# Redesigning a minibinder against a bacterial phosphatase

The binder covered a broad surface of a bacterial phosphatase: the N-terminal strand and the loop after it, a second strand bearing tyrosines, and a helix leading into a loop rich in phenylalanine and basic residues.

Target sequence: MIKLKTQFIPRVLNFVNPKICIYDLDGTIIDSSHRAKYDENGILDLEHWKENSTKDNIFQDTLLPLYWQLRNDYENGNIVVICTARELGKYDLEFIHSMGIYYDYIYSRPKDNPTKDEILKNAQLRHFWNFKQFRKLSKLFYDDKIDNLRQIRKLGNVDCVNAKSWNNRFA

Starting minibinder, 80 residues: MSYSLRQSTSFDPEEDQPFYILNVVDDETDNSVATIGYYDNPKRPVSFSYQPGYDEELDPDREFDTLDEALAAVEEYLSR

Co-folded model of the target and the binder:
Amino acid sequence: MIKLKTQFIPRVLNFVNPKICIYDLDGTIIDSSHRAKYDENGILDLEHWKENSTKDNIFQDTLLPLYWQLRNDYENGNIVVICTARELGKYDLEFIHSMGIYYDYIYSRPKDNPTKDEILKNAQLRHFWNFKQFRKLSKLFYDDKIDNLRQIRKLGNVDCVNAKSWNNRFA
Amino acid sequence: MSYSLRQSTSFDPEEDQPFYILNVVDDETDNSVATIGYYDNPKRPVSFSYQPGYDEELDPDREFDTLDEALAAVEEYLSR
């Protein structure tokens, strides 16, 4: 049985034209490199990642400079979307909330879903291009992976920003 | 399964009136799974959208006459 709880948390958006500002987590607003391992093809070792996604390790993650852009977007009444290929658990959410990472929408990898990152994100984000009240709004997409930037650019009417380049400029 | 509705408000300059969004979120993951959009005007339709599967064609918003009908559609969608 599905239970639907009504909880109204009012947030006033920019009245004229809010932007939809979409942020990846790892490598974009969070530096989690201390617990990541990659194989010879540059593919994340998922078993290593899962084994090292303990509370203590997650809470050693740090914020990247692009976090302040996300914070500014939220405070200015833009729509802030987090879109991560990470499976989010209780400690991931606890860390996100404790660090003041504010958002209106969050999308994460469904448990045990093997879909490639760029395909998953494209599917999850199409809503912002289809839904009447979002379709006309300007969109920004921040991600550190080229495949994700390329795939999201196919949706059109979006400025795709390489988060690695952005963050390195302020390092 | 447990879900919450989170409301936000904006203004639609093309329609020259306030606009309301109900974001349907999964309480376990905080993920958004559906959106309802409506105006404070009973003559405007209530829009409902959900995330399509990766191989589905993009589908336009579903529309309803009332918020209650849209909420019923959300419950049906979430029960699939």

All structures and effects on binding described here came from computation, not experiment. Each design made one or more replacements in the working design, the best binder up to that point, and was compared with it.

## Design 1: L5->V

Binder L5, in the first strand, made a backbone hydrogen bond with target K5 and rested against T6. Valine left predicted binding essentially unchanged. V5 touched target L4 and paired with the backbone of K5 and Q7, suggesting that either side chain supported strand pairing. Leucine stayed.

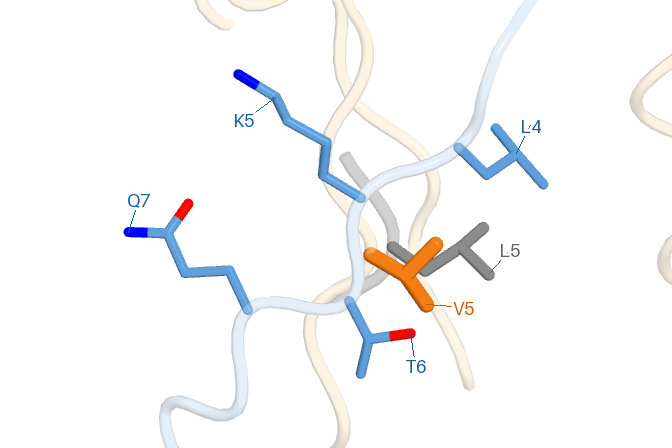
L5->V beside target L4, K5, T6 and Q7, with the old side chain gray, the new one orange and target residues blue. Dashes in these pictures mark polar contacts in a single prediction; some don't hold up in repeat predictions, and the text doesn't count them.

## Design 2: S8->I

Farther along that strand, binder S8 lay against target R11 and L13. Isoleucine was predicted to strengthen binding and entered the working design. I8 contacted target L13 and D104, while binder T35 gained a hydrogen bond to target Y105. A larger, nonpolar side chain probably suited the neighboring leucine, and β-branched residues generally favor strands.

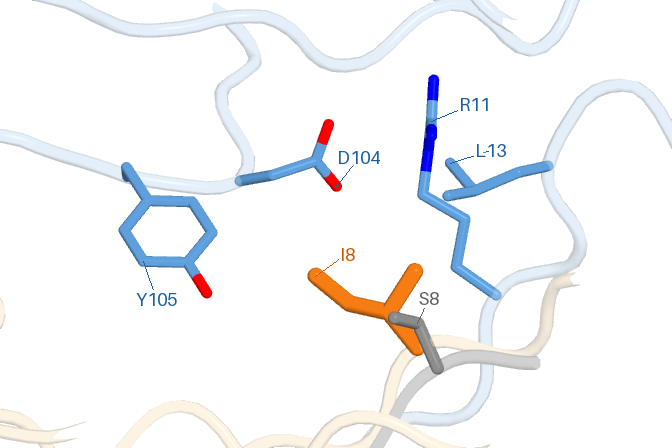
S8->I with target R11, L13, D104 and Y105.

## Design 3: G53->A

Binder G53 sat in a loop without lasting target contact. With alanine there, the design scored level with the working design and was set aside. The added methyl group only grazed target Y107, A123, Q124 and H127, probably burying too little surface to matter.

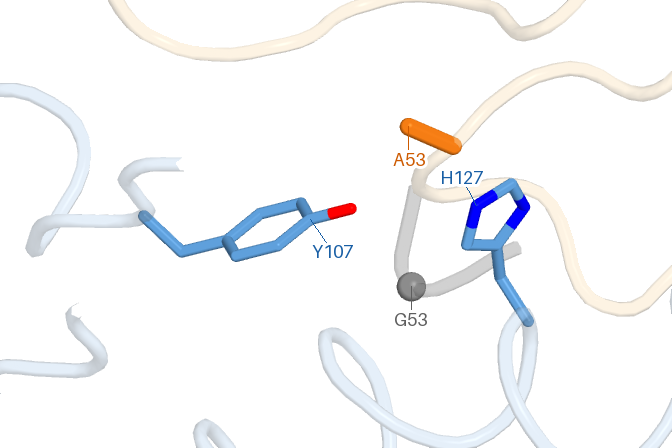
G53->A near target Y107 and H127, with the old binder overlaid on the new pose.

## Design 4: E14->K

Binder loop residue E14 formed a salt bridge with target K136. Reversing its charge made little difference to predicted binding, and glutamate stayed. K14 found no stable partner, but a new salt bridge between binder E63 and target K132 may have compensated.

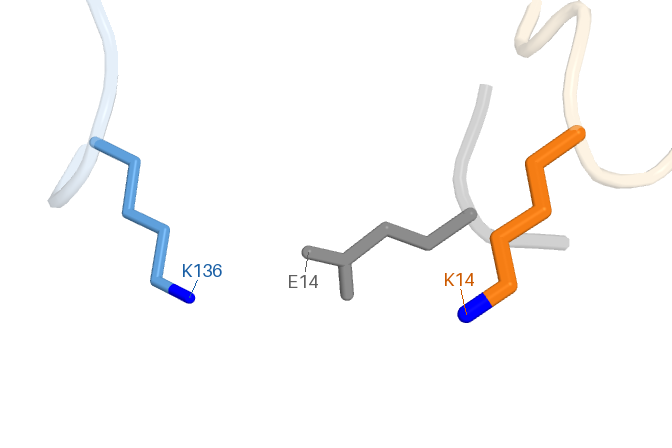
E14->K near target K136.

## Design 5: I21->R

In the binder's second strand, I21 leaned on target F134. Predicted binding was weaker with arginine, so it was dropped. R21 still met target F134 and hydrogen-bonded to Q133, but binder T35 lost its hydrogen bonds to target Y105 and H127. A long, charged side chain apparently fitted this aromatic patch poorly.

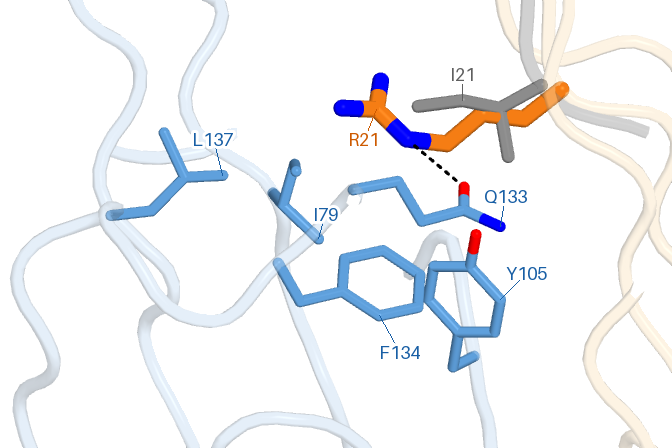
I21->R among target I79, Y105, Q133, F134 and L137.

## Design 6: Y3->D and T35->Q

Binder Y3, in the first strand, covered target I2 and L4 and paired with the K5 backbone. Binder T35, in the third, hydrogen-bonded to target Y105 and H127 and touched F131. The pair scored below the working design and was discarded.

The binder shifted, with D3 only skimming the target's N-terminus and Q35 retaining just target H127. Lost strand pairing or lost aromatic contacts could each have contributed.

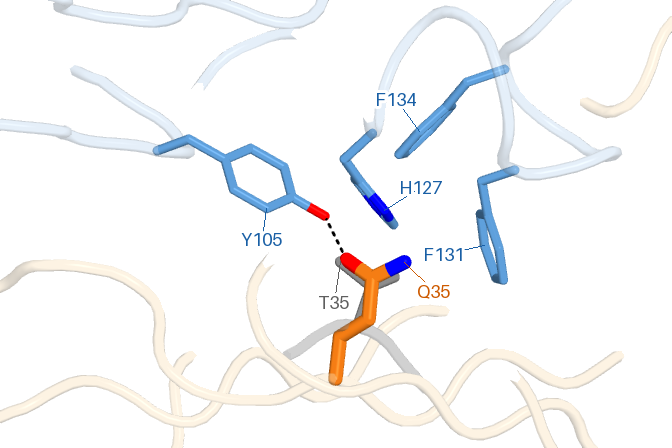
T35->Q with target Y105, H127, F131 and F134.

## Design 7: N31->W, L71->S and E75->K

Binder loop residue N31 touched target Y107 and hydrogen-bonded to the side chain and backbone of S108. In the binder's helix, E75 contacted target L4, which L71 only brushed. Together the replacements were predicted to weaken binding greatly, and none was kept.

W31 lay against target Y107 and P110 without the S108 bonds, while the helix contacts changed little. The missing bonds may have mattered, although serine could also have destabilized the helix.

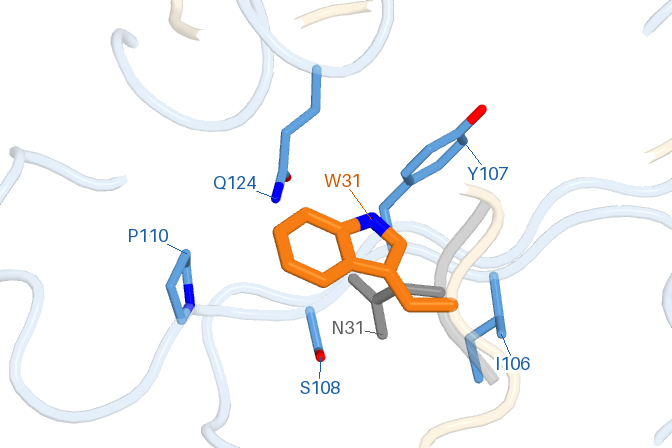
N31->W with target I106, Y107, S108, P110 and Q124.

## Design 8: T35->I and G53->E

Binder T35 made hydrogen bonds to target Y105 and H127, whereas G53 had no regular partner. This combination scored below the working design and was not retained. I35 nestled against target Y105, H127 and F131, but its side chain could not hydrogen-bond, and E53 engaged nothing consistently. Losing the polar contacts was a plausible cause, though neither replacement was tested alone.

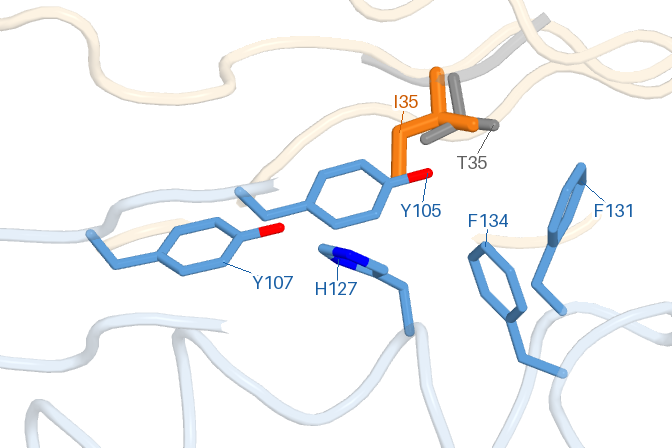
T35->I with target Y105, Y107, H127, F131 and F134.

## Design 9: S10->G and T35->D

Binder S10, in the first strand, touched target L13, while binder T35 met target Y105, H127 and F131. Predicted binding was stronger, and both replacements joined the working design.

G10 scarcely reached target L13. D35 contacted all three rings and preserved both hydrogen bonds, and binder D61 gained a salt bridge with target R135. Aspartate may have been a good short acceptor for the tyrosine and histidine, but its contribution could not be separated from glycine's.

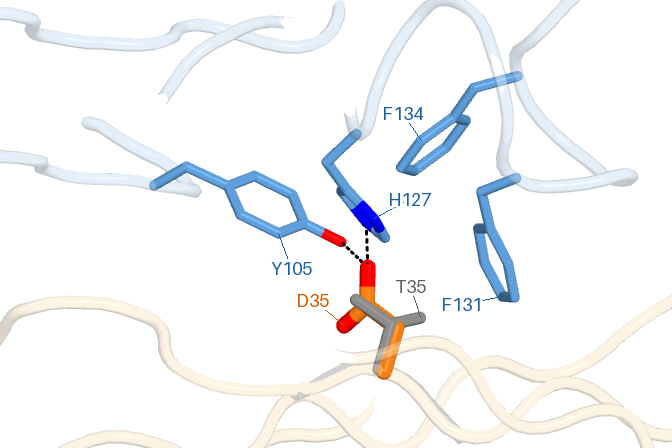
T35->D with target Y105, H127, F131 and F134.

## Design 10: Y3->F and L78->K

Binder Y3 lay across target I2 and L4, which the binder's helix residue L78 touched lightly. Predicted binding held about steady, so the working design stood. Both new residues made only glancing contacts. Binder L5 gained backbone pairing with target K3 as pairing with target R11 was lost, perhaps an even trade.

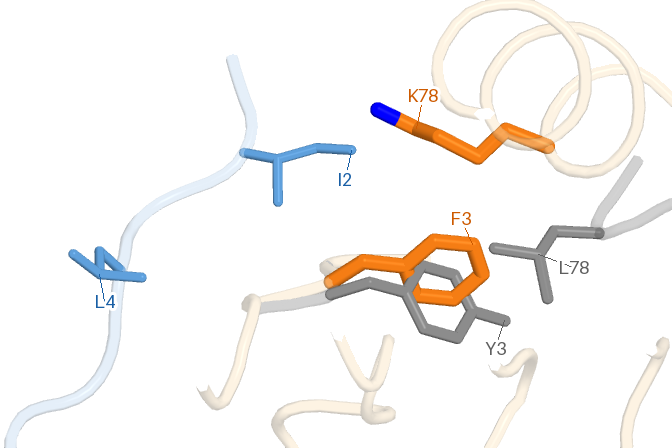
Y3->F and L78->K near target I2 and L4.

## Design 11: T9->Q, N23->I and D30->M

Binder T9, in the first strand, paired with the backbone of target R11 and L13. Binder N23, in the second, touched target Y105, and binder loop residue D30 hydrogen-bonded to target Y103. The three replacements were predicted to weaken binding and were dropped.

Q9 and I23 preserved their predecessors' contacts, whereas M30 left target Y103 for L93 and H97. That lost hydrogen bond offered one explanation, without excluding the other replacements.

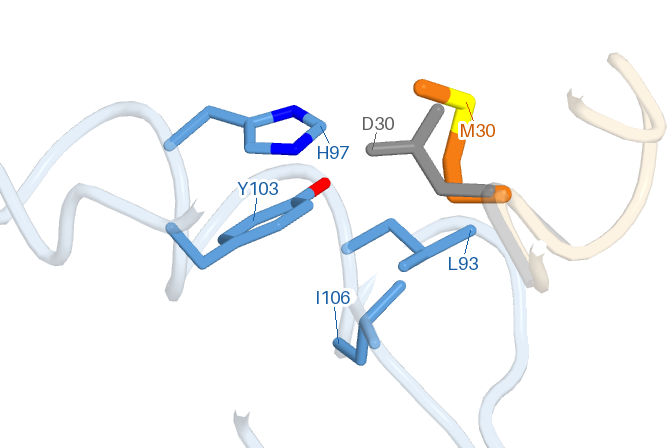
D30->M with target L93, H97, Y103 and I106.

## Design 12: G10->D and D30->E

Binder G10 lay just within reach of target L13, and binder D30 bonded to target Y103. This design scored far below the working design and was discarded.

E30 kept that bond and added target H97 and L93, while D10 remained peripheral, so these contacts did not explain the drop. Binder Q7 lost its backbone bond to target R11, hinting that aspartate at position 10 may have disturbed the strand.

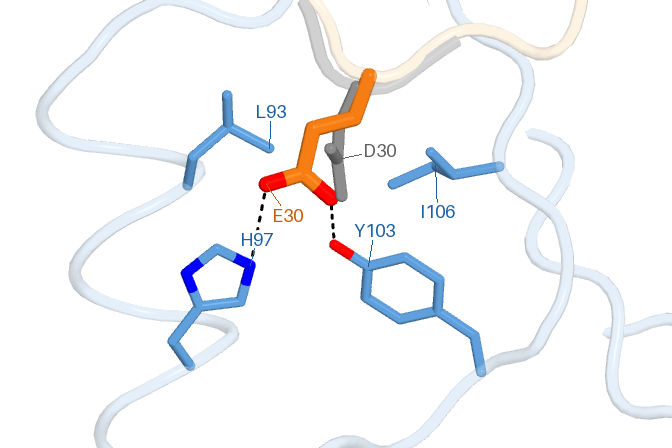
D30->E with target L93, H97, Y103 and I106.

## Design 13: Q7->P, T9->I and I21->V

Binder Q7 and T9 made backbone hydrogen bonds to target R11, with T9 also bonding to target L13. Binder I21 touched target F134. The combination was predicted to strengthen binding and became the working design.

The backbone bonds survived, while P7 added packing against target Q7 and P10, and I9 against target P10 and F15. V21 met target F131, Q133 and F134. Extra nonpolar contact along an intact strand probably helped, though no single replacement could be credited.

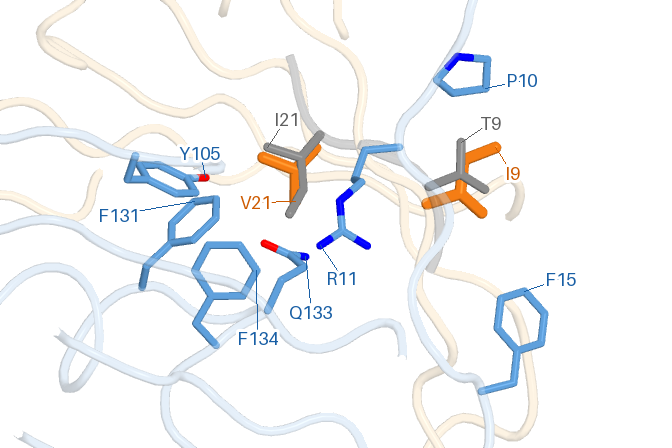
T9->I and I21->V with target P10, R11, F15, Y105, F131, Q133 and F134.

## Design 14: N31->Q, Q51->L and G53->A

In the binder's loops, N31 engaged target Y107 and S108, Q51 touched target Y107 and Q124, and G53 had no steady partner. No clear change in predicted binding followed, and nothing was carried forward.

Q31 still bonded to target S108, L51 moved onto target H127, and A53 made only faint contact. New packing by binder Y39 and Y54 may have offset a lost backbone bond between binder S32 and target I106.

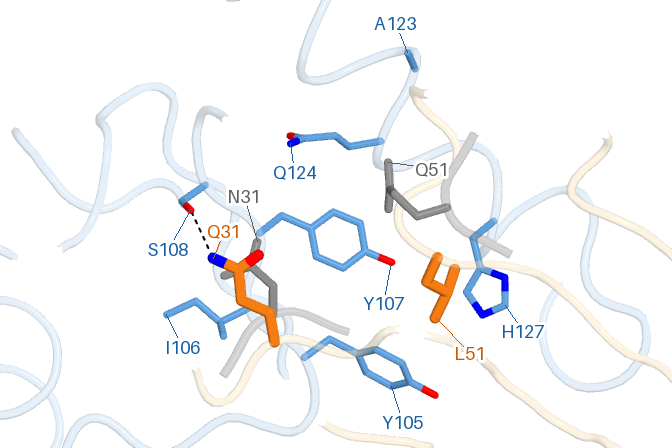
N31->Q and Q51->L near target Y107, S108, Q124 and H127.

## Design 15: F11->L and E63->Y

Binder F11, in the first strand, rested on target F15, and binder E63, in the fifth, formed a salt bridge with target K132. Predicted binding was weaker, so both original residues stayed. L11 still reached target F15, but Y63 had no lasting partner. Losing the aromatic pairing, the charge pairing or both could account for the result.

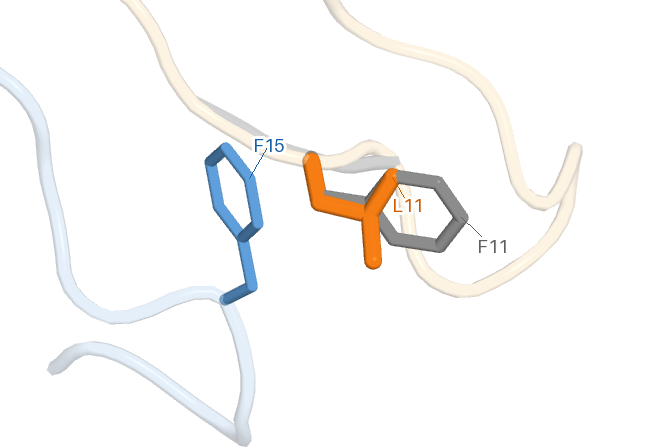
F11->L beside target F15.

## Design 16: N31->Q and L71->K

Binder N31 contacted target Y107 and S108, while L71 by now had no consistent target contact. The design scored about the same as the working design and was not adopted. Q31 kept a bond to target S108, and K71 grazed target L4. Binder S32 again lost its backbone bond, possibly balanced by new hydrogen bonds to target H97 and Y107.

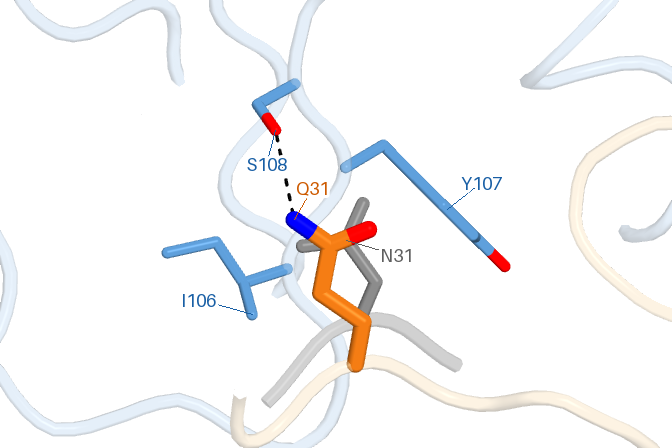
N31->Q with target I106, Y107 and S108.

## The final design and the target's preferences

Design 13 was the best overall and scored far above the start, with a confidently predicted interface. It carried Q7->P, S8->I, T9->I, S10->G, I21->V and T35->D.

Final sequence: MSYSLRPIIGFDPEEDQPFYVLNVVDDETDNSVADIGYYDNPKRPVSFSYQPGYDEELDPDREFDTLDEALAAVEEYLSR

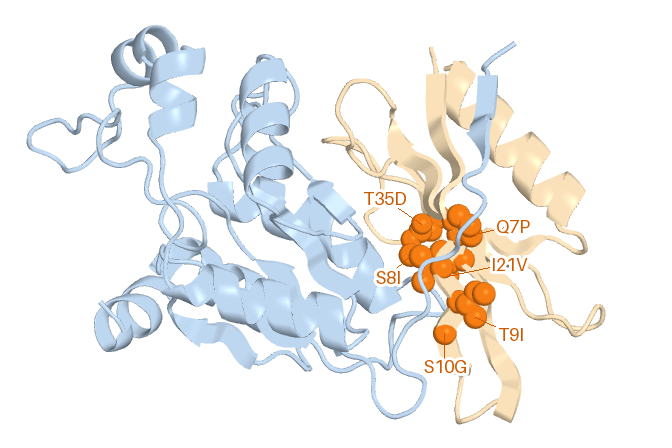
The final complex, with the target pale blue, the binder pale orange and side chains that differ from the start as orange spheres.

The predictions favored a first strand whose positions 3, 5, 7 and 9 paired with the target's backbone, and whose nonpolar residues P7, I8, I9 and F11 covered target P10, L13 and F15. Of the retained replacements, only S8->I was shown to improve predicted binding by itself.

Around the target's other aromatic residues, they favored a compact nonpolar side chain at binder position 21 and short hydrogen-bonding ones at 30, 31 and 35, facing target Y103, S108, and Y105 with H127, respectively. Charged contacts gave mixed evidence, with the salt bridge from binder E14 appearing dispensable.

The predictions argued against arginine at binder position 21. Less certainly, because these replacements came in groups, they disfavored aspartate at 3 or 10, longer side chains at 30, tryptophan at 31, glutamine or isoleucine at 35, and giving up F11 together with E63.